Interviewer: The target is a bacterial DUF4258 domain-containing protein, with this sequence: MVKRKSLRPAKEPNLMQKIRVALASGDYLDTVHASERQAERNITAPEYEYVLKHGWHEASKDRLDESYDAWNYAIRGRTLEQRELRVIVSFDPAGLLIITVIDLEVA

The starting minibinder is: SEELKRERERLAEEFERLFREADKEIKLPLSMFAYFLPEIRKIDDPEYIRRVIKFLKKSIEWLKKAQQ

Folding the sequences together gives this model.
Amino acid sequence: MVKRKSLRPAKEPNLMQKIRVALASGDYLDTVHASERQAERNITAPEYEYVLKHGWHEASKDRLDESYDAWNYAIRGRTLEQRELRVIVSFDPAGLLIITVIDLEVA
Amino acid sequence: SEELKRERERLAEEFERLFREADKEIKLPLSMFAYFLPEIRKIDDPEYIRRVIKFLKKSIEWLKKAQQ
Repeated sequence: MVKRKSLRPAKEPNLMQKIRVALASGDYLDTVHASERQAERNITAPEYEYVLKHGWHEASKDRLDESYDAWNYAIRGRTLEQRELRVIVSFDPAGLLIITVIDLEVA
Repeated sequence: SEELKRERERLAEEFERLFREADKEIKLPLSMFAYFLPEIRKIDDPEYIRRVIKFLKKSIEWLKKAQQ
């Protein structure tokens, strides 16, 4: 049986621009999980926002969330303090959702 | 503080009420706000809970419009 990946919703063609627009307009929300991971790992909103603005789309880490029939996108980059983060985002009709933030330099 | 805790609880209850009312009325697809339902009482900052509520209200407005 062929996997149904080709029958899934298309990814955003202008992802990074859409993210930047959402950040500039304030139409974004972090989840409880992202907030708790921020507190546990000392990752602040300015830090993950910087990565979303200046990082790159790590497309190989994108995942389809079948519960929402929506793509979760991975954005990777370094903060001004040189911490490397992966920020997982998705979209809702109300705006951008920050699903989780991963500190890639945790030993 | 006890005042902060009471405010967080009041806001979480408002979220839960709004979500449940919307779920009955507009056949809300299992939106990402269902994701918040088990977690809303764990949020420390009442300002963030207000922001979650703001987003929920916007999504409800969008979905009601889409059903017309």

All structures and binding effects here are computed, and would need experiments to confirm them.

How would you characterise the impact of F55L on the bound state?

Designer: It is predicted to be destabilised. The binder's F55, in helix 3, lies against target D27, Y28, L29, A94 and G95. With leucine, no reliable pose emerges, suggesting that this patch needs the broad, flat ring. The parent sequence stays.

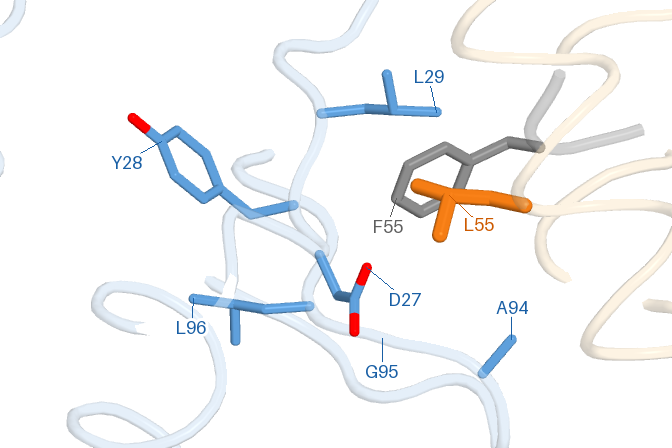
F55L beside target D27, Y28, L29, A94, G95 and L96, with the old side chain gray, the new one orange and the target's residues blue. These views use one predicted model apiece and draw its polar contacts as dashes; the text goes by what most predictions agree on, which may be fewer bonds.

Interviewer: Explain what W62Y does to binding.

Designer: Predicted binding is essentially unchanged. Either ring at this helix 3 position rests on target P93, as aromatics often do on proline. The mutation is not kept.

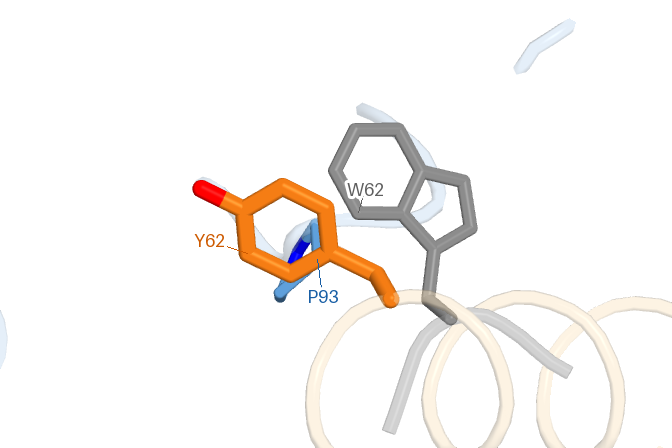
W62Y beside target P93.

Interviewer: What does I43Q+Y48A do to affinity?

Designer: It lowers predicted affinity. The binder's loop residue I43 contacts target V32, while its Y48, in helix 3, grazes target D30. The variant's placement is uncertain. Both mutations remove hydrophobic surface, so either could be responsible.

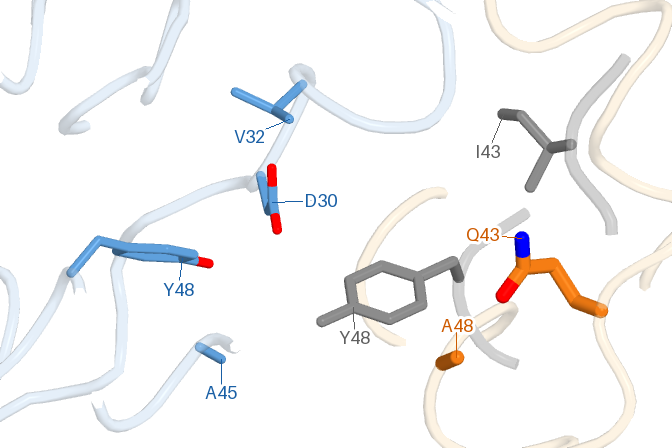
I43Q+Y48A with target D30, V32, A45 and Y48.

Interviewer: Briefly, what is the expected effect of F36V?

Designer: Little is expected, and it is not adopted. F36, in helix 2, covers target L29, T31 and V32, whereas valine makes no lasting contact. The binder shifts, losing contacts from M32 and Y35, but F55 reaches target L97, which may compensate.

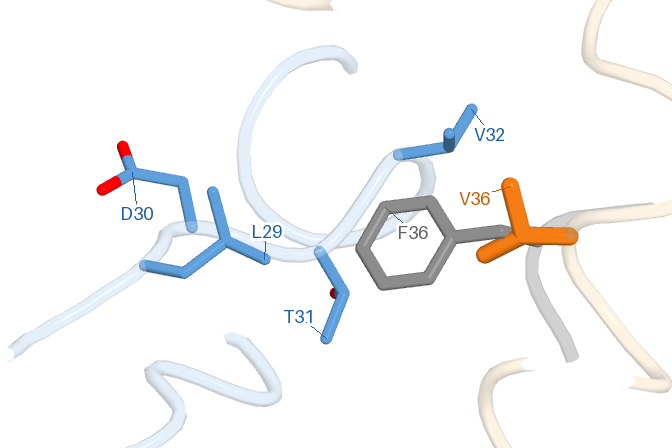
F36V beside target L29, D30, T31 and V32.

Interviewer: How does F55Y affect the bound state?

Designer: It is modelled as less stable, with no dependable pose. Tyrosine adds only a hydroxyl, so I infer that the site around target L29 and G95 lacks room or a partner for it.

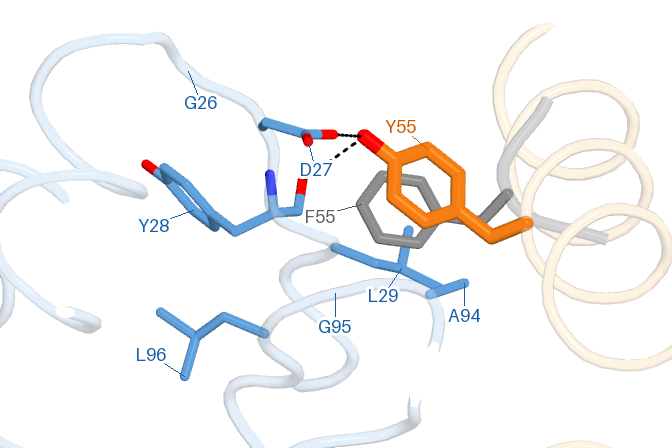
F55Y among target G26 to L29 and A94 to L96.

Interviewer: Explain what F36H+F55A does to binding.

Designer: It impairs predicted binding, and the binder has no clear placement. Both phenylalanines that contact target L29 are gone. Earlier variants make F55A the likelier cause, but this pair cannot settle that.

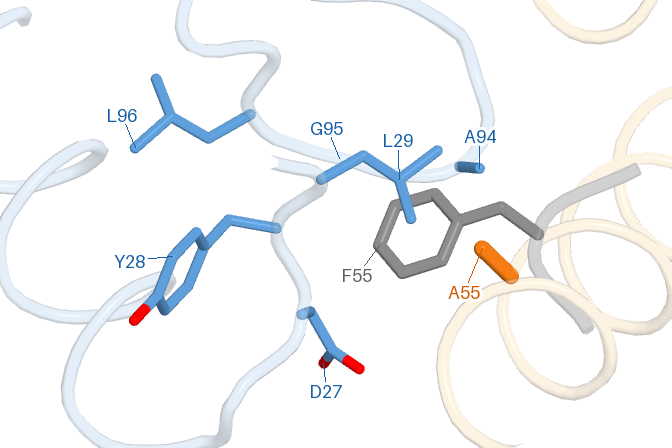
F55A among target D27 to L29 and A94 to L96.

Interviewer: What does I43F do to affinity?

Designer: Computed affinity holds steady, so the parent sequence stays. Phenylalanine meets target V32 as isoleucine does. F55 gains target L97, while M32 loses target D92 and Y35 loses target T31.

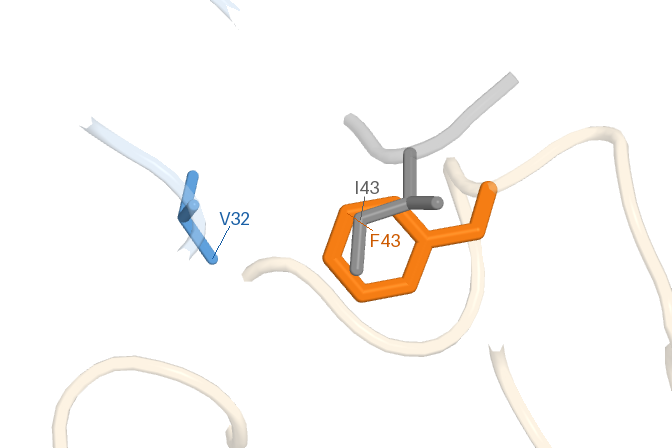
I43F beside target V32.

Interviewer: What should we expect from Y35D+W62Y?

Designer: Stronger predicted binding, and this becomes the parent sequence. Position 35, in helix 2, trades target T31 for V32, while Y62 stays on P93. The binder repositions: K54 forms a salt bridge with target D27 and F55 reaches L97, although M32 loses D92 and R51 loses its hydrogen bond to the Y28 backbone. Since W62Y alone is neutral, Y35D probably drives the gain, perhaps by allowing that shift.

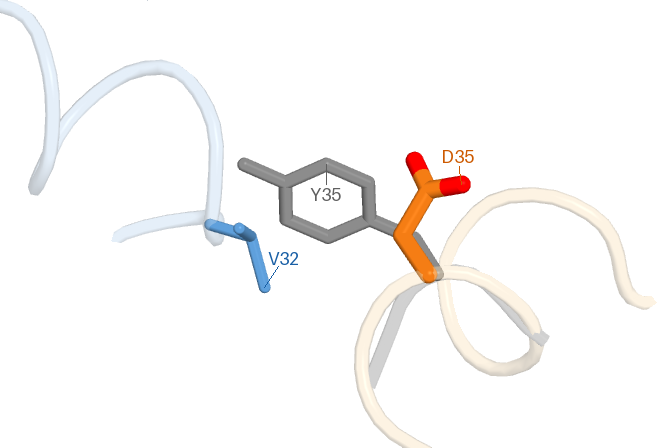
Y35D beside target V32, with the old binder laid onto the new pose.

Interviewer: How would you characterise the bound state with S59R?

Designer: It is predicted to be greatly stabilised. In helix 3, serine's hydrogen bond to target D92 becomes a salt bridge, and arginine's reach and positive charge plausibly suit that carboxylate. Binder S31 also meets target Y68, E39 meets target V32, and R51 regains its backbone bond. S59R is carried forward.

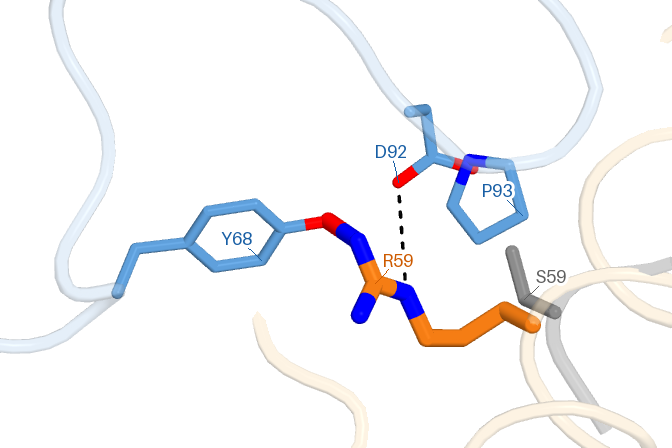
S59R with target Y68, D92 and P93.

Interviewer: Explain what S31P+K54P does to binding.

Designer: It severely impairs predicted binding, leaving no trustworthy pose. In the parent sequence, loop residue S31 touches target Y68 and K54 pairs with target D27. Proline removes that charge and may disrupt helix 3, but the mutations' effects cannot be separated.

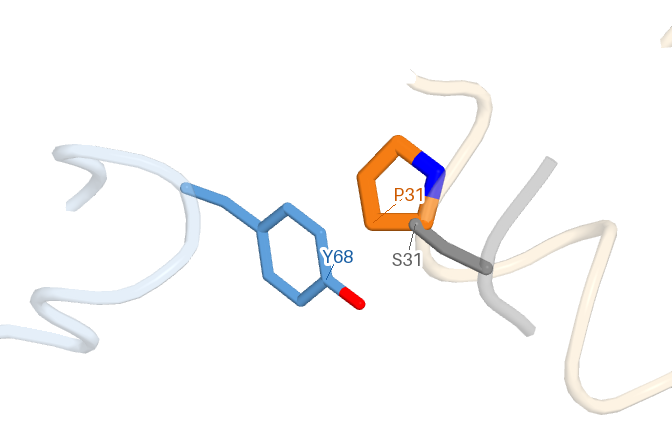
S31P beside target Y68.

Interviewer: What does F36E do to affinity?

Designer: Predicted affinity falls sharply. Glutamate keeps target V32 but loses T31, and binder S31, D35 and E39 lose contacts too. Valine was tolerated in the earlier parent sequence, so the likely trouble is a charge in a largely nonpolar spot, more than the missing ring.

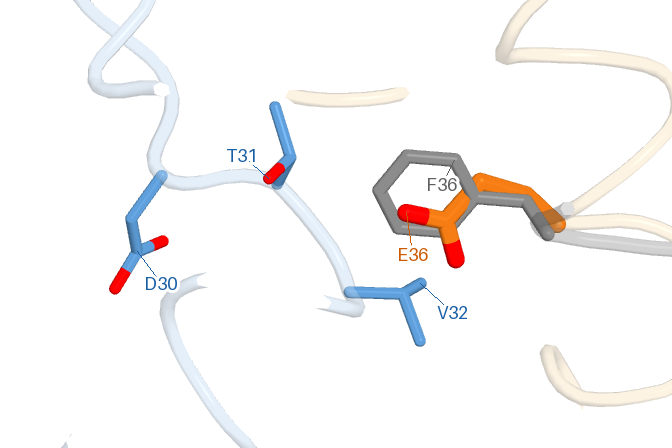
F36E beside target D30, T31 and V32.

Interviewer: In short, what is the expected effect of F55M?

Designer: Much weaker binding is expected, with the pose unresolved. F55 now also touches target D92 and L97. Methionine is hydrophobic but flexible, and apparently cannot reproduce the ring's fit.

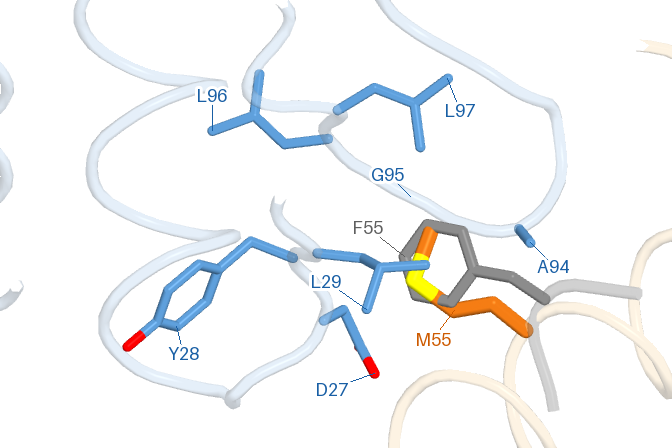
F55M among target D27 to L29 and A94 to L97.

Interviewer: How does F33Y affect the bound state?

Designer: It is modelled as more stable. F33, in helix 2, only brushes target L29 and D92. Tyrosine sits against D92 and hydrogen-bonds to it, so this added hydroxyl seems to find a partner. F33Y joins the parent sequence.

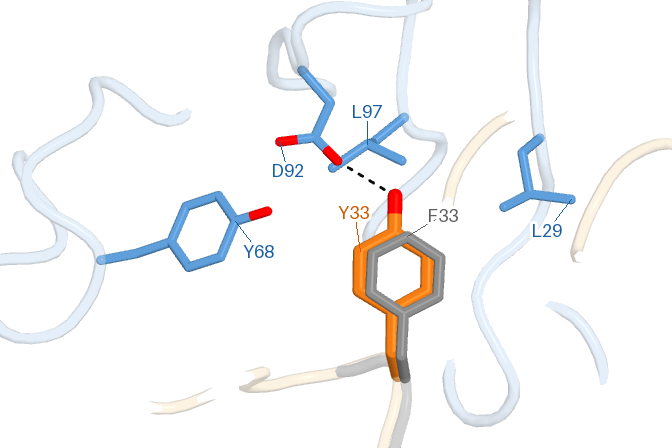
F33Y with target L29, Y68, D92 and L97.

Interviewer: Explain what I26L does to binding.

Designer: It weakens predicted binding. Neither residue at this binder loop position makes sustained contact with the target, so the contacts offer no explanation.

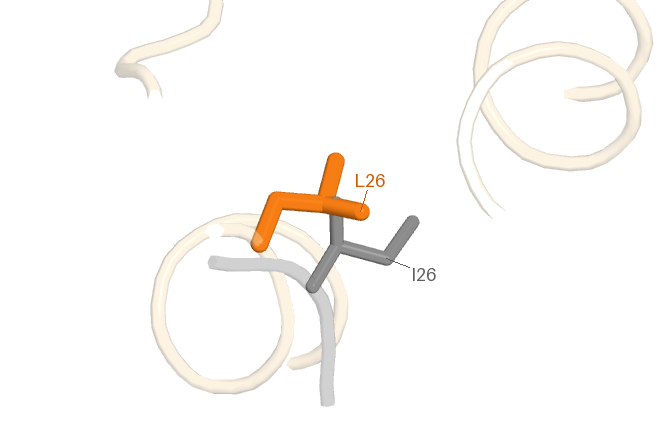
I26L, with no target residue close enough to draw.

Interviewer: What does S31G+M32I do to affinity?

Designer: It lowers computed affinity. Glycine hardly reaches target Y68. Isoleucine, in helix 2, keeps methionine's contact with target T31 and adds Y68, including a backbone hydrogen bond. F36 gains target A34, but D35, F36 and E39 all leave target V32. That loss may outweigh the gains, though I cannot assign it to either mutation.

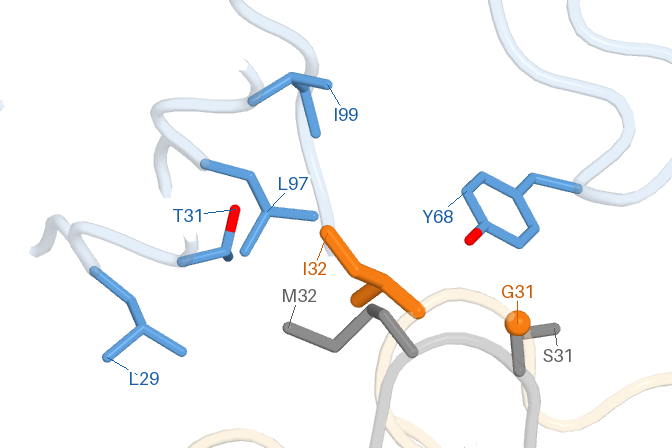
S31G+M32I with target L29, T31, Y68, L97 and I99.

Interviewer: What is the expected effect of E39D?

Designer: Binding is expected to diminish greatly. E39, in helix 2, leans on target V32, while the shorter aspartate merely skims A34. Y33 also stops packing against target D92, and binder Y48 loses a hydrogen bond to target S35. The charge is unchanged, so length probably matters.

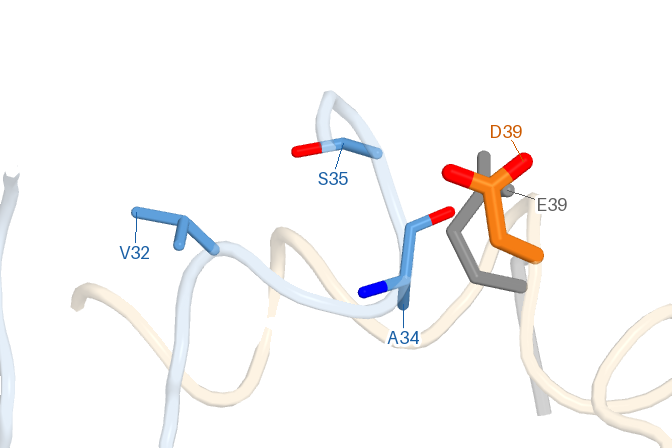
E39D beside target V32, A34 and S35.

Interviewer: How would you characterise the bound state with S31W?

Designer: It is predicted to be destabilised. Tryptophan keeps target Y68, adds a backbone hydrogen bond there, and reaches S90, D92 and L97. However, R59 loses target Y68 and binder Y48 loses target S35. The bulky ring may gain its contacts by disturbing more useful ones.

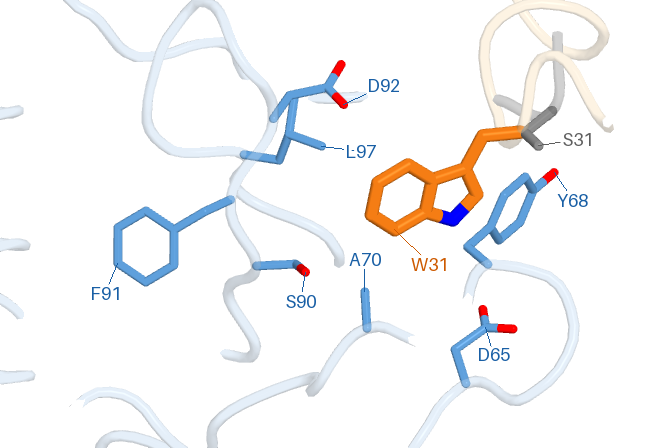
S31W with target D65, Y68, A70, S90, F91, D92 and L97.

Interviewer: Which design comes out best overall?

Designer: The one carrying F33Y+Y35D+S59R+W62Y, predicted to bind far better than the start, with a confidently modelled interface: SEELKRERERLAEEFERLFREADKEIKLPLSMYADFLPEIRKIDDPEYIRRVIKFLKKRIEYLKKAQQ

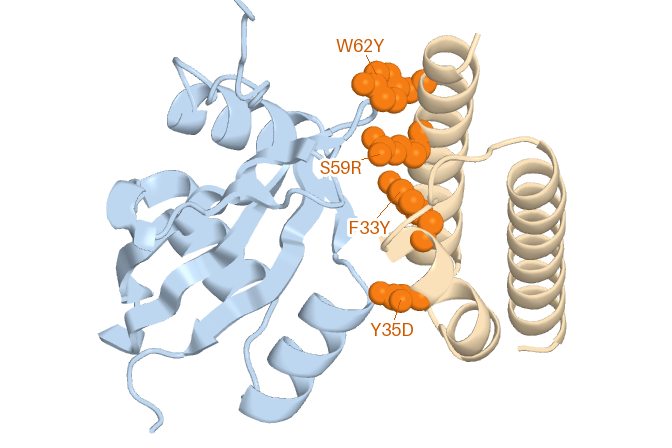
The final complex, with the target pale blue, the binder pale orange and side chains that differ from the start as orange spheres.

Interviewer: What does this target want from a binder?

Designer: The predictions favour phenylalanine at binder position 55, spanning target D27 to L29, A94, G95 and L97. Around it, they favour polar partners: R59 and Y33 for target D92, K54 for D27, R51 for the Y28 backbone, and binder Y48 for S35 and the D30 backbone. Target V32 is best served by a nonpolar residue at 36 and glutamate's length at 39, with D35 alongside. Either tyrosine or tryptophan at 62 suits target P93.

They disfavour leucine, methionine or tyrosine at 55, glutamate at 36, aspartate at 39, tryptophan at 31, leucine at 26, and the paired prolines at 31 and 54. Extra contacts appear to help mainly when the existing ones around them survive.